# Design review of a minibinder against an archaeal HIT family protein

The target was a histidine triad (HIT) family protein from Candidatus Heimdallarchaeota archaeon, and the binder was an 81-residue helical minibinder.

Target sequence: MTEDCLFCKIISKEIPSYILYEDDEILVFLDINPITKGHALFIPKKHIANLCELKEEEIGFMKKLPAIARKLKEVTGATGMNLIQNNGKDAGQVIFHIHFHLMPRHPNDGLTMLPPRTALDKVGAEDLINKFAQ

Starting binder sequence: SSNVARKLNEGFDRGMSYKEFAAIVKEELEAAKTPGARLRVLRTIRRVIKARELANEGVIYILNFFARSERERAIVRSIPQ

The predicted pose of the binder on its target:
């Protein structure tokens, strides 16, 4: 068996999936290890590793993202929706084909996405602003 | 059944595709008429994959795709990658 991108193999139908939507540019399918009921993955058919590798001329596929999120929220009865996209191993990216997690949320569903917060270091903030401008 | 190990070994020896692997897994799990039989099929698949060191993202994904119960998913999670 050949070893390359899992999501490319799902796009080509070599590996099965539960497809919610498909067109020439994107595939939307259910995560088979969902965090919430209806957890879906939105991906471009073009193989792009993550957001940091995405070029300006390659962003057109994202135009469908709002409508897909609204439809998923509607059909699941969700009152909220998380959109999560991870870049790099240290941010939890395992498959290096850009994908957007759409996670339907309901009141009191027992899931929290907020780690503890700290106070802004104002000296460090000014340093960061100066570096970012360069 | 004991047949799944033979099918998998023969397929892996000839370089079967992910599509072929998925078909074998689907057929063997559908033929398993009880939860216990399904668990036995998955344990056999795990043994073959482990012995051949063939675990990868595609193999694990396919097994999870066909798994039904938490006990079945636990077997898949136990496959070293």

The site took in the target's helical residues L6, K9 and I10, the loop running through E14, I15, P16, S17 and Y18, and nearby loops bearing I32, N33, V94 and I95. At the start, the binder met it with Y18 on helix 2 and with Y61, I62, N64 and F65 on helix 4.

A script made each candidate by applying swaps to the incumbent, the best binder so far. All structures and changes in binding were computed from predicted interfaces, not measured.

1. S17A+R73Y came out about level with the starting design in the prediction. Binder loop position 17 only grazed target E14, whether serine or alanine. On helix 5, R73 had brushed target N33, and tyrosine found no lasting partner. Both positions seemed peripheral, and neither swap was kept.

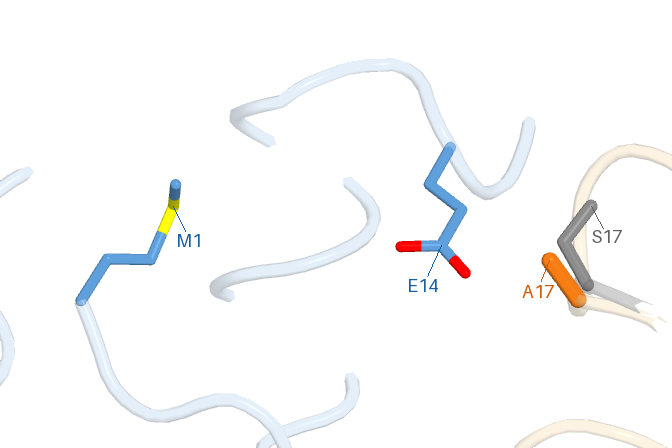
S17A near target M1 and E14, with the old side chain gray, the new one orange and target residues blue. Dashes in these pictures mark polar contacts in a single prediction; the text counts only contacts that most of the models share.

2. N3R+R77E came out ahead in the prediction and became the incumbent. Neither binder position, on helices 1 and 5 respectively, held a steady contact with the target before or after. The contacts therefore did not explain the gain, although both swaps altered charge and might have acted indirectly.

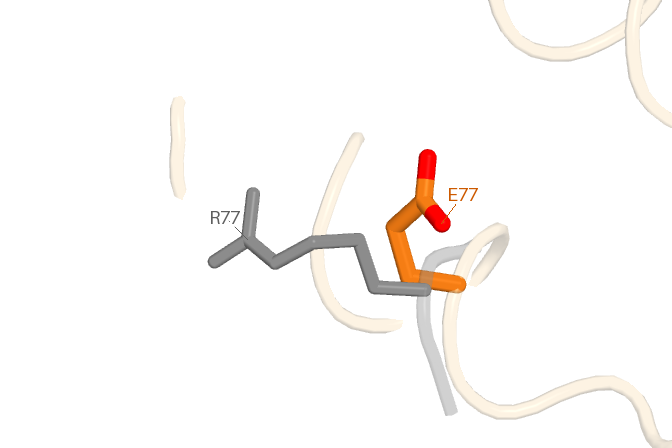
R77E, with no target residue near enough to be drawn.

3. Y61L+I62F fell far behind in the prediction and was dropped. Binder Y61 had rested against target L6, I10, I15 and I32, with its neighbor I62 also on target I15. The candidate could not be placed with confidence. Leucine may have been too small to span that hydrophobic patch, or phenylalanine too bulky beside it.

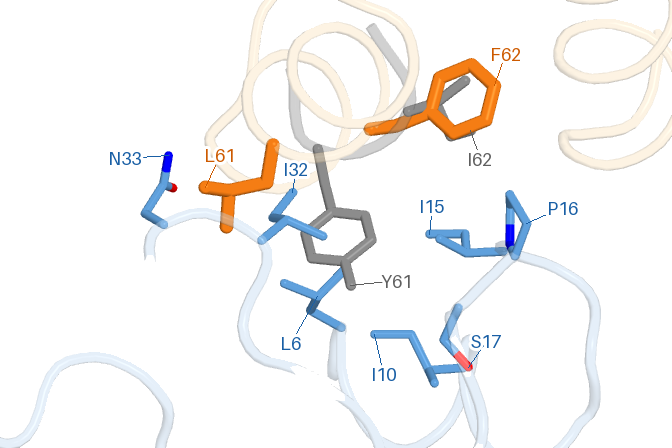
Y61L+I62F laid onto the earlier pose, with target L6, I10, I15, P16 and I32.

4. With A22W+Y61M, the prediction put the candidate far behind the incumbent, which stayed. No reliable binding arrangement emerged. Flexible methionine replaced the binder's ring on the hydrophobic patch, while a large tryptophan replaced the helix 2 alanine that had skimmed target P16. Lost packing and crowding were both plausible causes.

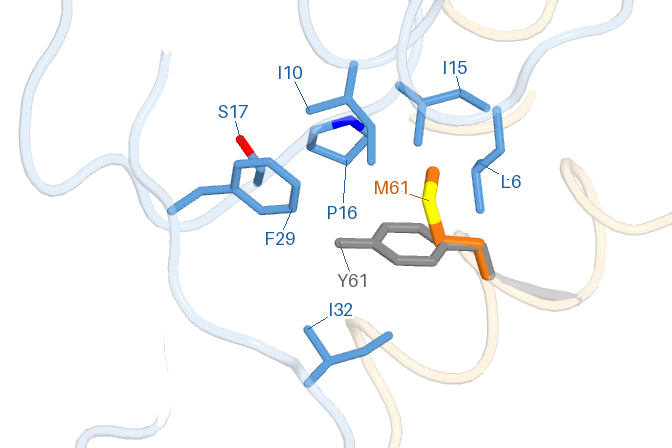
Y61M laid onto the earlier pose, with target L6, I10, I15, F29 and I32.

5. E57P+E77R made no clear difference in the prediction and was not kept. Proline gave up the faint contacts of binder E57, on helix 4, with target L6, V94 and I95, and binder position 77 remained unengaged. Restoring R77 at no evident cost hinted that N3R had mattered in candidate 2, though neither swap was tested alone.

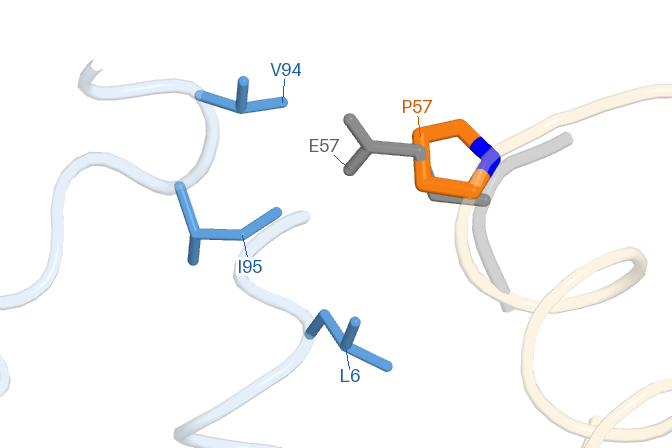
E57P beside target L6, V94 and I95.

6. Y61H+F65L came out far behind in the prediction and was discarded. Binder H61 hydrogen-bonded to the backbone of target P16 but no longer reached I10. Binder L65 lost target S17 and I32 while adding a backbone hydrogen bond to target Y18, and binder A22 replaced F66 against target P16. The new bonds apparently could not make up for thinner hydrophobic coverage.

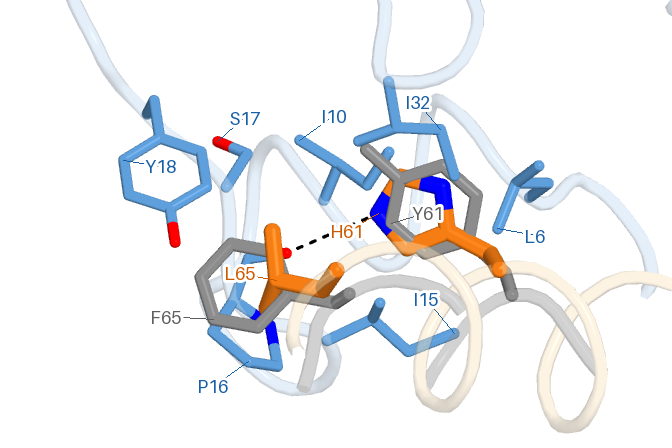
Y61H+F65L among target L6, I10, I15, P16, Y18 and I32.

7. The prediction left I24L+E57Q+R73A roughly even with the incumbent, which was retained. Binder Q57 settled against target I95, A73 lost the arginine's glancing contacts with target I32 and N33, and position 24 on helix 2 stayed out of the interface. These changes at the margins were either minor or offset one another.

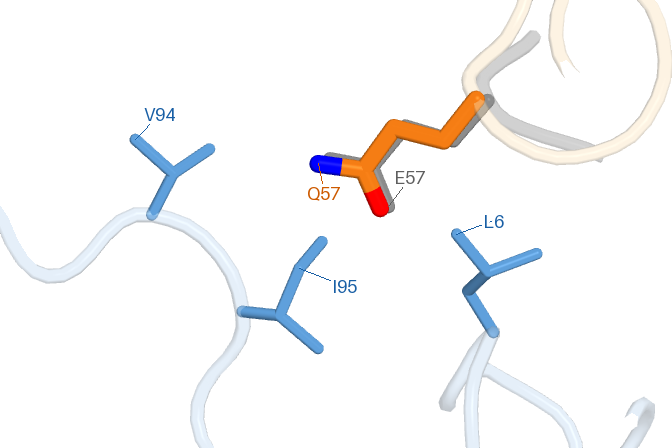
E57Q beside target L6, V94 and I95.

8. Y18G+Y61F finished far behind in the prediction and was not carried forward. Its placement on the target was uncertain. Glycine removed the binder ring that had lain against target K9, E14 and I15, and may also have loosened helix 2. Phenylalanine removed only a hydroxyl at binder position 61, so Y18G was the likelier cause, but the pair could not be separated.

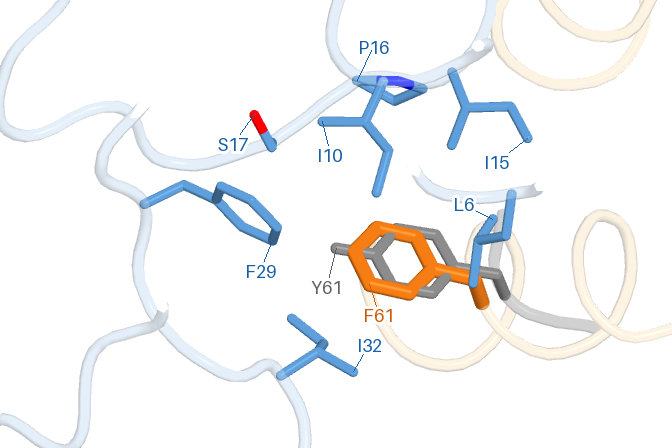
Y61F among target L6, I10, I15, F29 and I32.

9. K19N+E57V+F65Y landed far behind in the prediction, leaving the incumbent in place. Binder N19 on helix 2 leaned on target E14, where lysine had made a backbone-to-backbone hydrogen bond, and binder V57 met target L6. Binder Y65 gained a backbone hydrogen bond to target Y18 but lost I32, while binder F66 left target P16. The added hydroxyl may have shifted helix 4, though any of the swaps could have contributed.

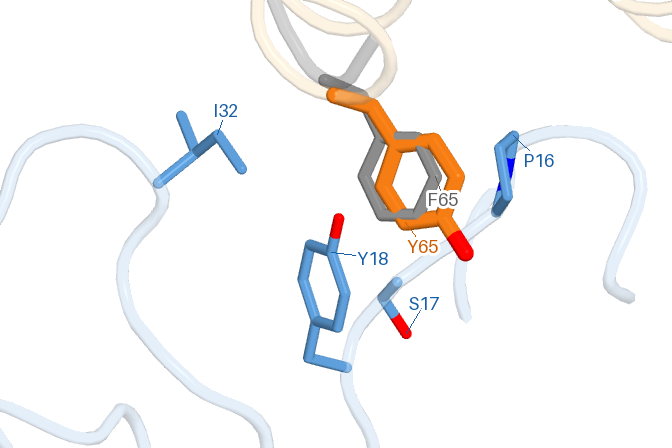
F65Y with target P16, S17, Y18 and I32.

10. N64M+F65L roughly tied with the incumbent in the prediction and was not adopted. Binder M64 lay on target I32, as asparagine had. Binder L65 repeated its contacts from candidate 6, and A22 again replaced F66 at target P16. Since leucine was tolerated here, Y61H looked the likelier source of that earlier loss, unless methionine was compensating.

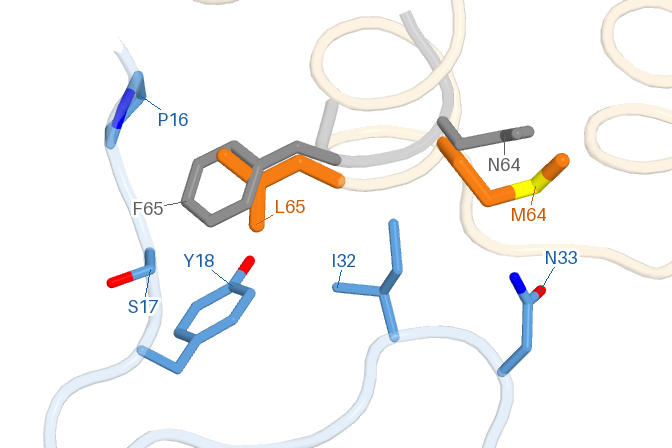
N64M+F65L with target P16, S17, Y18, I32 and N33.

11. For Y18K+A22M+G58P, the prediction was far behind, and the incumbent stood. The candidate had no dependable pose. Lysine replaced the binder's aromatic ring with a positive charge near target K9, methionine added bulk near target P16, and proline risked distorting helix 4 near target L6 and I15. Any of these could have upset the fit.

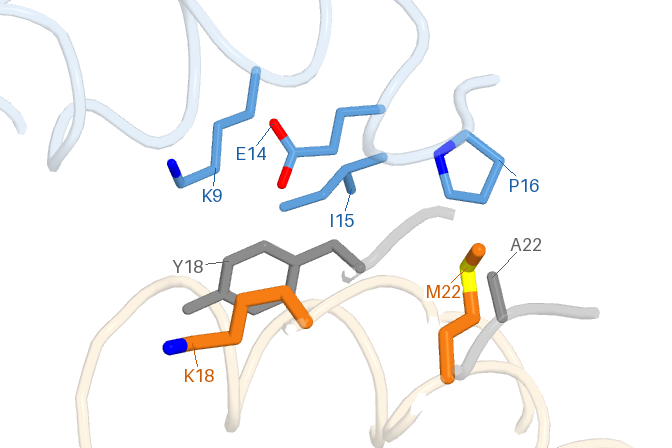
Y18K+A22M with target K9, E14, I15 and P16.

12. G58N+F65V moved ahead in the prediction and took over as incumbent. Binder G58 had only skimmed target L6 and I15, whereas asparagine packed against K9 and I15. Binder V65 lost target S17 but kept P16, Y18 and I32, adding a backbone hydrogen bond to that Y18, and binder A22 closed onto target P16. Filling the space beside the glycine may have helped, as may a closer seating around valine.

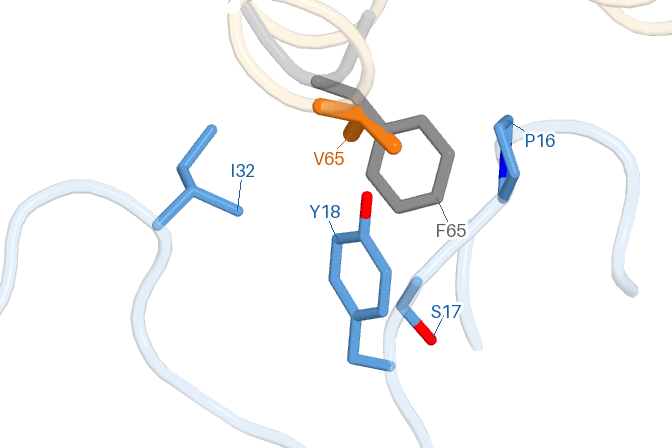
F65V with target P16, S17, Y18 and I32.

13. R73H+E77M came out behind in the prediction and was dropped. Binder position 73 lost its light touch on target N33, and neither new helix 5 side chain engaged the target steadily. So small a contact change hardly explained the result; removing two charges might have affected the binder itself.

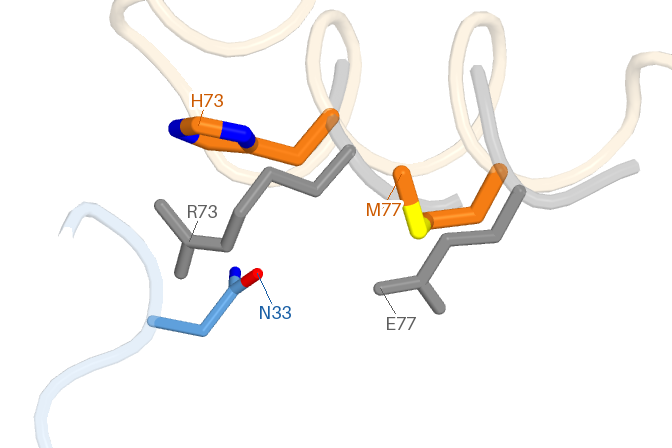
R73H+E77M with target N33.

14. The prediction placed E57R+N64L+V65F ahead, making it the new incumbent. Binder R57 packed against target L6, V94 and I95, plausibly through its long aliphatic stem, and L64 offered target I32 a nonpolar partner. The restored binder F65 regained target S17 but gave up I32 and the backbone hydrogen bond, while binder A22 eased off target P16. Binder N58 added packing on target L6 and a hydrogen bond to the backbone of target D4. No single swap could be credited.

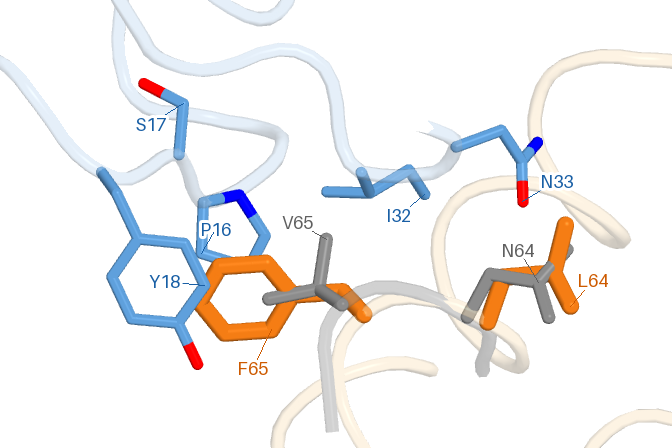
N64L+V65F with target P16, S17, Y18, I32 and N33.

15. F65Q+E77D trailed far behind in the prediction and was discarded. Binder Q65 made backbone hydrogen bonds with target P16 and Y18, and binder A22 returned to P16. However, the bonds from binder Y18 to target E14 and binder N58 to target D4 disappeared, as did a faint contact between binder position 77 and target N33. A polar amide probably suited the proline and tyrosine rings less well than phenylalanine had.

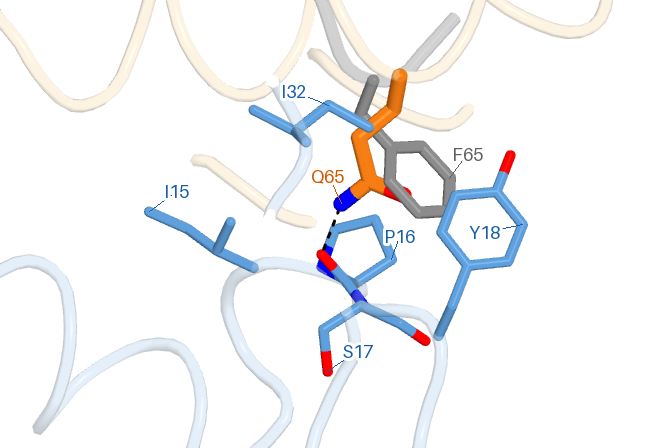
F65Q with target I15, P16, S17, Y18 and I32.

16. Y18W+Y61I came out far behind in the prediction, and the incumbent held. Binder W18 merely brushed target K9, E14 and I15, without the tyrosine's backbone hydrogen bond. Binder I61 retained only target I32, and binder N58 lost its hold on target D4 and L6. Hydrophobic character alone seemed insufficient without the shape of the tyrosines.

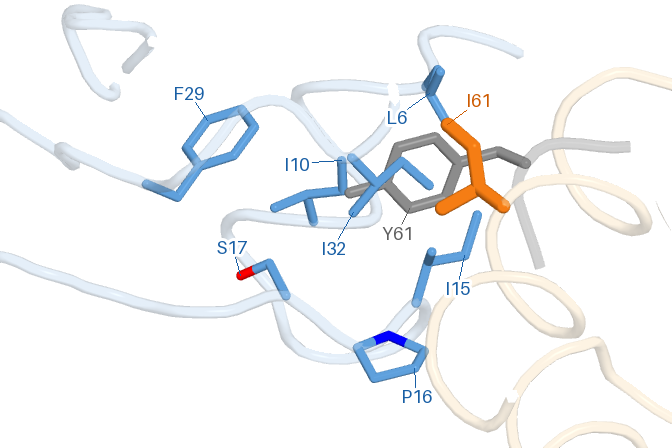
Y61I among target L6, I10, I15, F29 and I32.

17. Y18H+K19Y+F65L ended far behind in the prediction and was not kept. The candidate could not be positioned reliably. Binder Y18 and K19 had both rested on target E14, and a smaller, more polar ring beside a bulky new one may have disrupted that fit. Leucine at binder position 65 had been tolerated in candidate 10, which pointed tentatively to the helix 2 swaps.

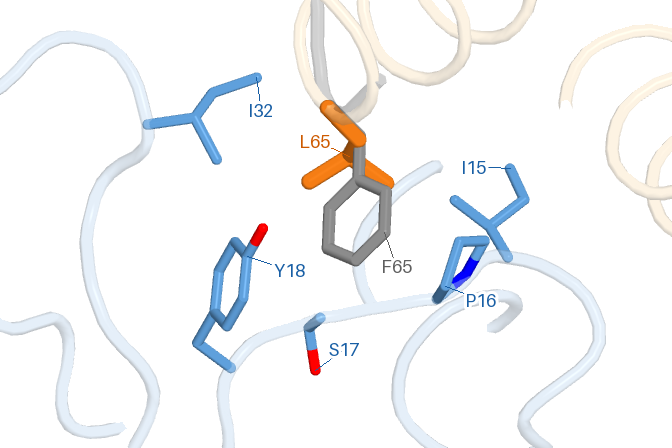
F65L laid onto the earlier pose, with target I15, P16, S17, Y18 and I32.

The best design was candidate 14, which came out far ahead of the start in the prediction and had a confidently modelled interface. It carried N3R+E57R+G58N+N64L+R77E, with position 65 back at its original phenylalanine.

Final binder sequence: SSRVARKLNEGFDRGMSYKEFAAIVKEELEAAKTPGARLRVLRTIRRVIKARELANRNVIYILLFFARSERERAIVESIPQ

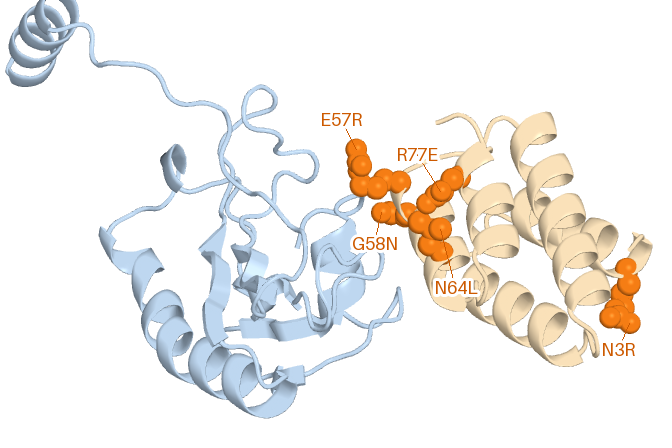
The final complex, with the target pale blue, the binder pale orange and side chains that differ from the start as orange spheres.

Overall, the predictions favored a binder anchored by two tyrosines: Y61 across target L6, I10, I15 and I32, and Y18 against target K9, E14 and I15. Every candidate that replaced either fell far behind, although always with other swaps present. At binder position 65, facing target P16 and Y18, they favored a nonpolar side chain. Phenylalanine and valine each featured in a gain and leucine was tolerated once, whereas glutamine and tyrosine appeared only in large losses.

Around that core, the favored binder kept I62 on target I15, F66 on target P16 and K19 on target E14. In combined swaps, it added a long R57 reaching target V94 and I95, a small polar N58 bonding to the target backbone, and a nonpolar L64 on target I32. The predictions argued against changing the size or shape of the anchors and against trading hydrophobic coverage for extra hydrogen bonds.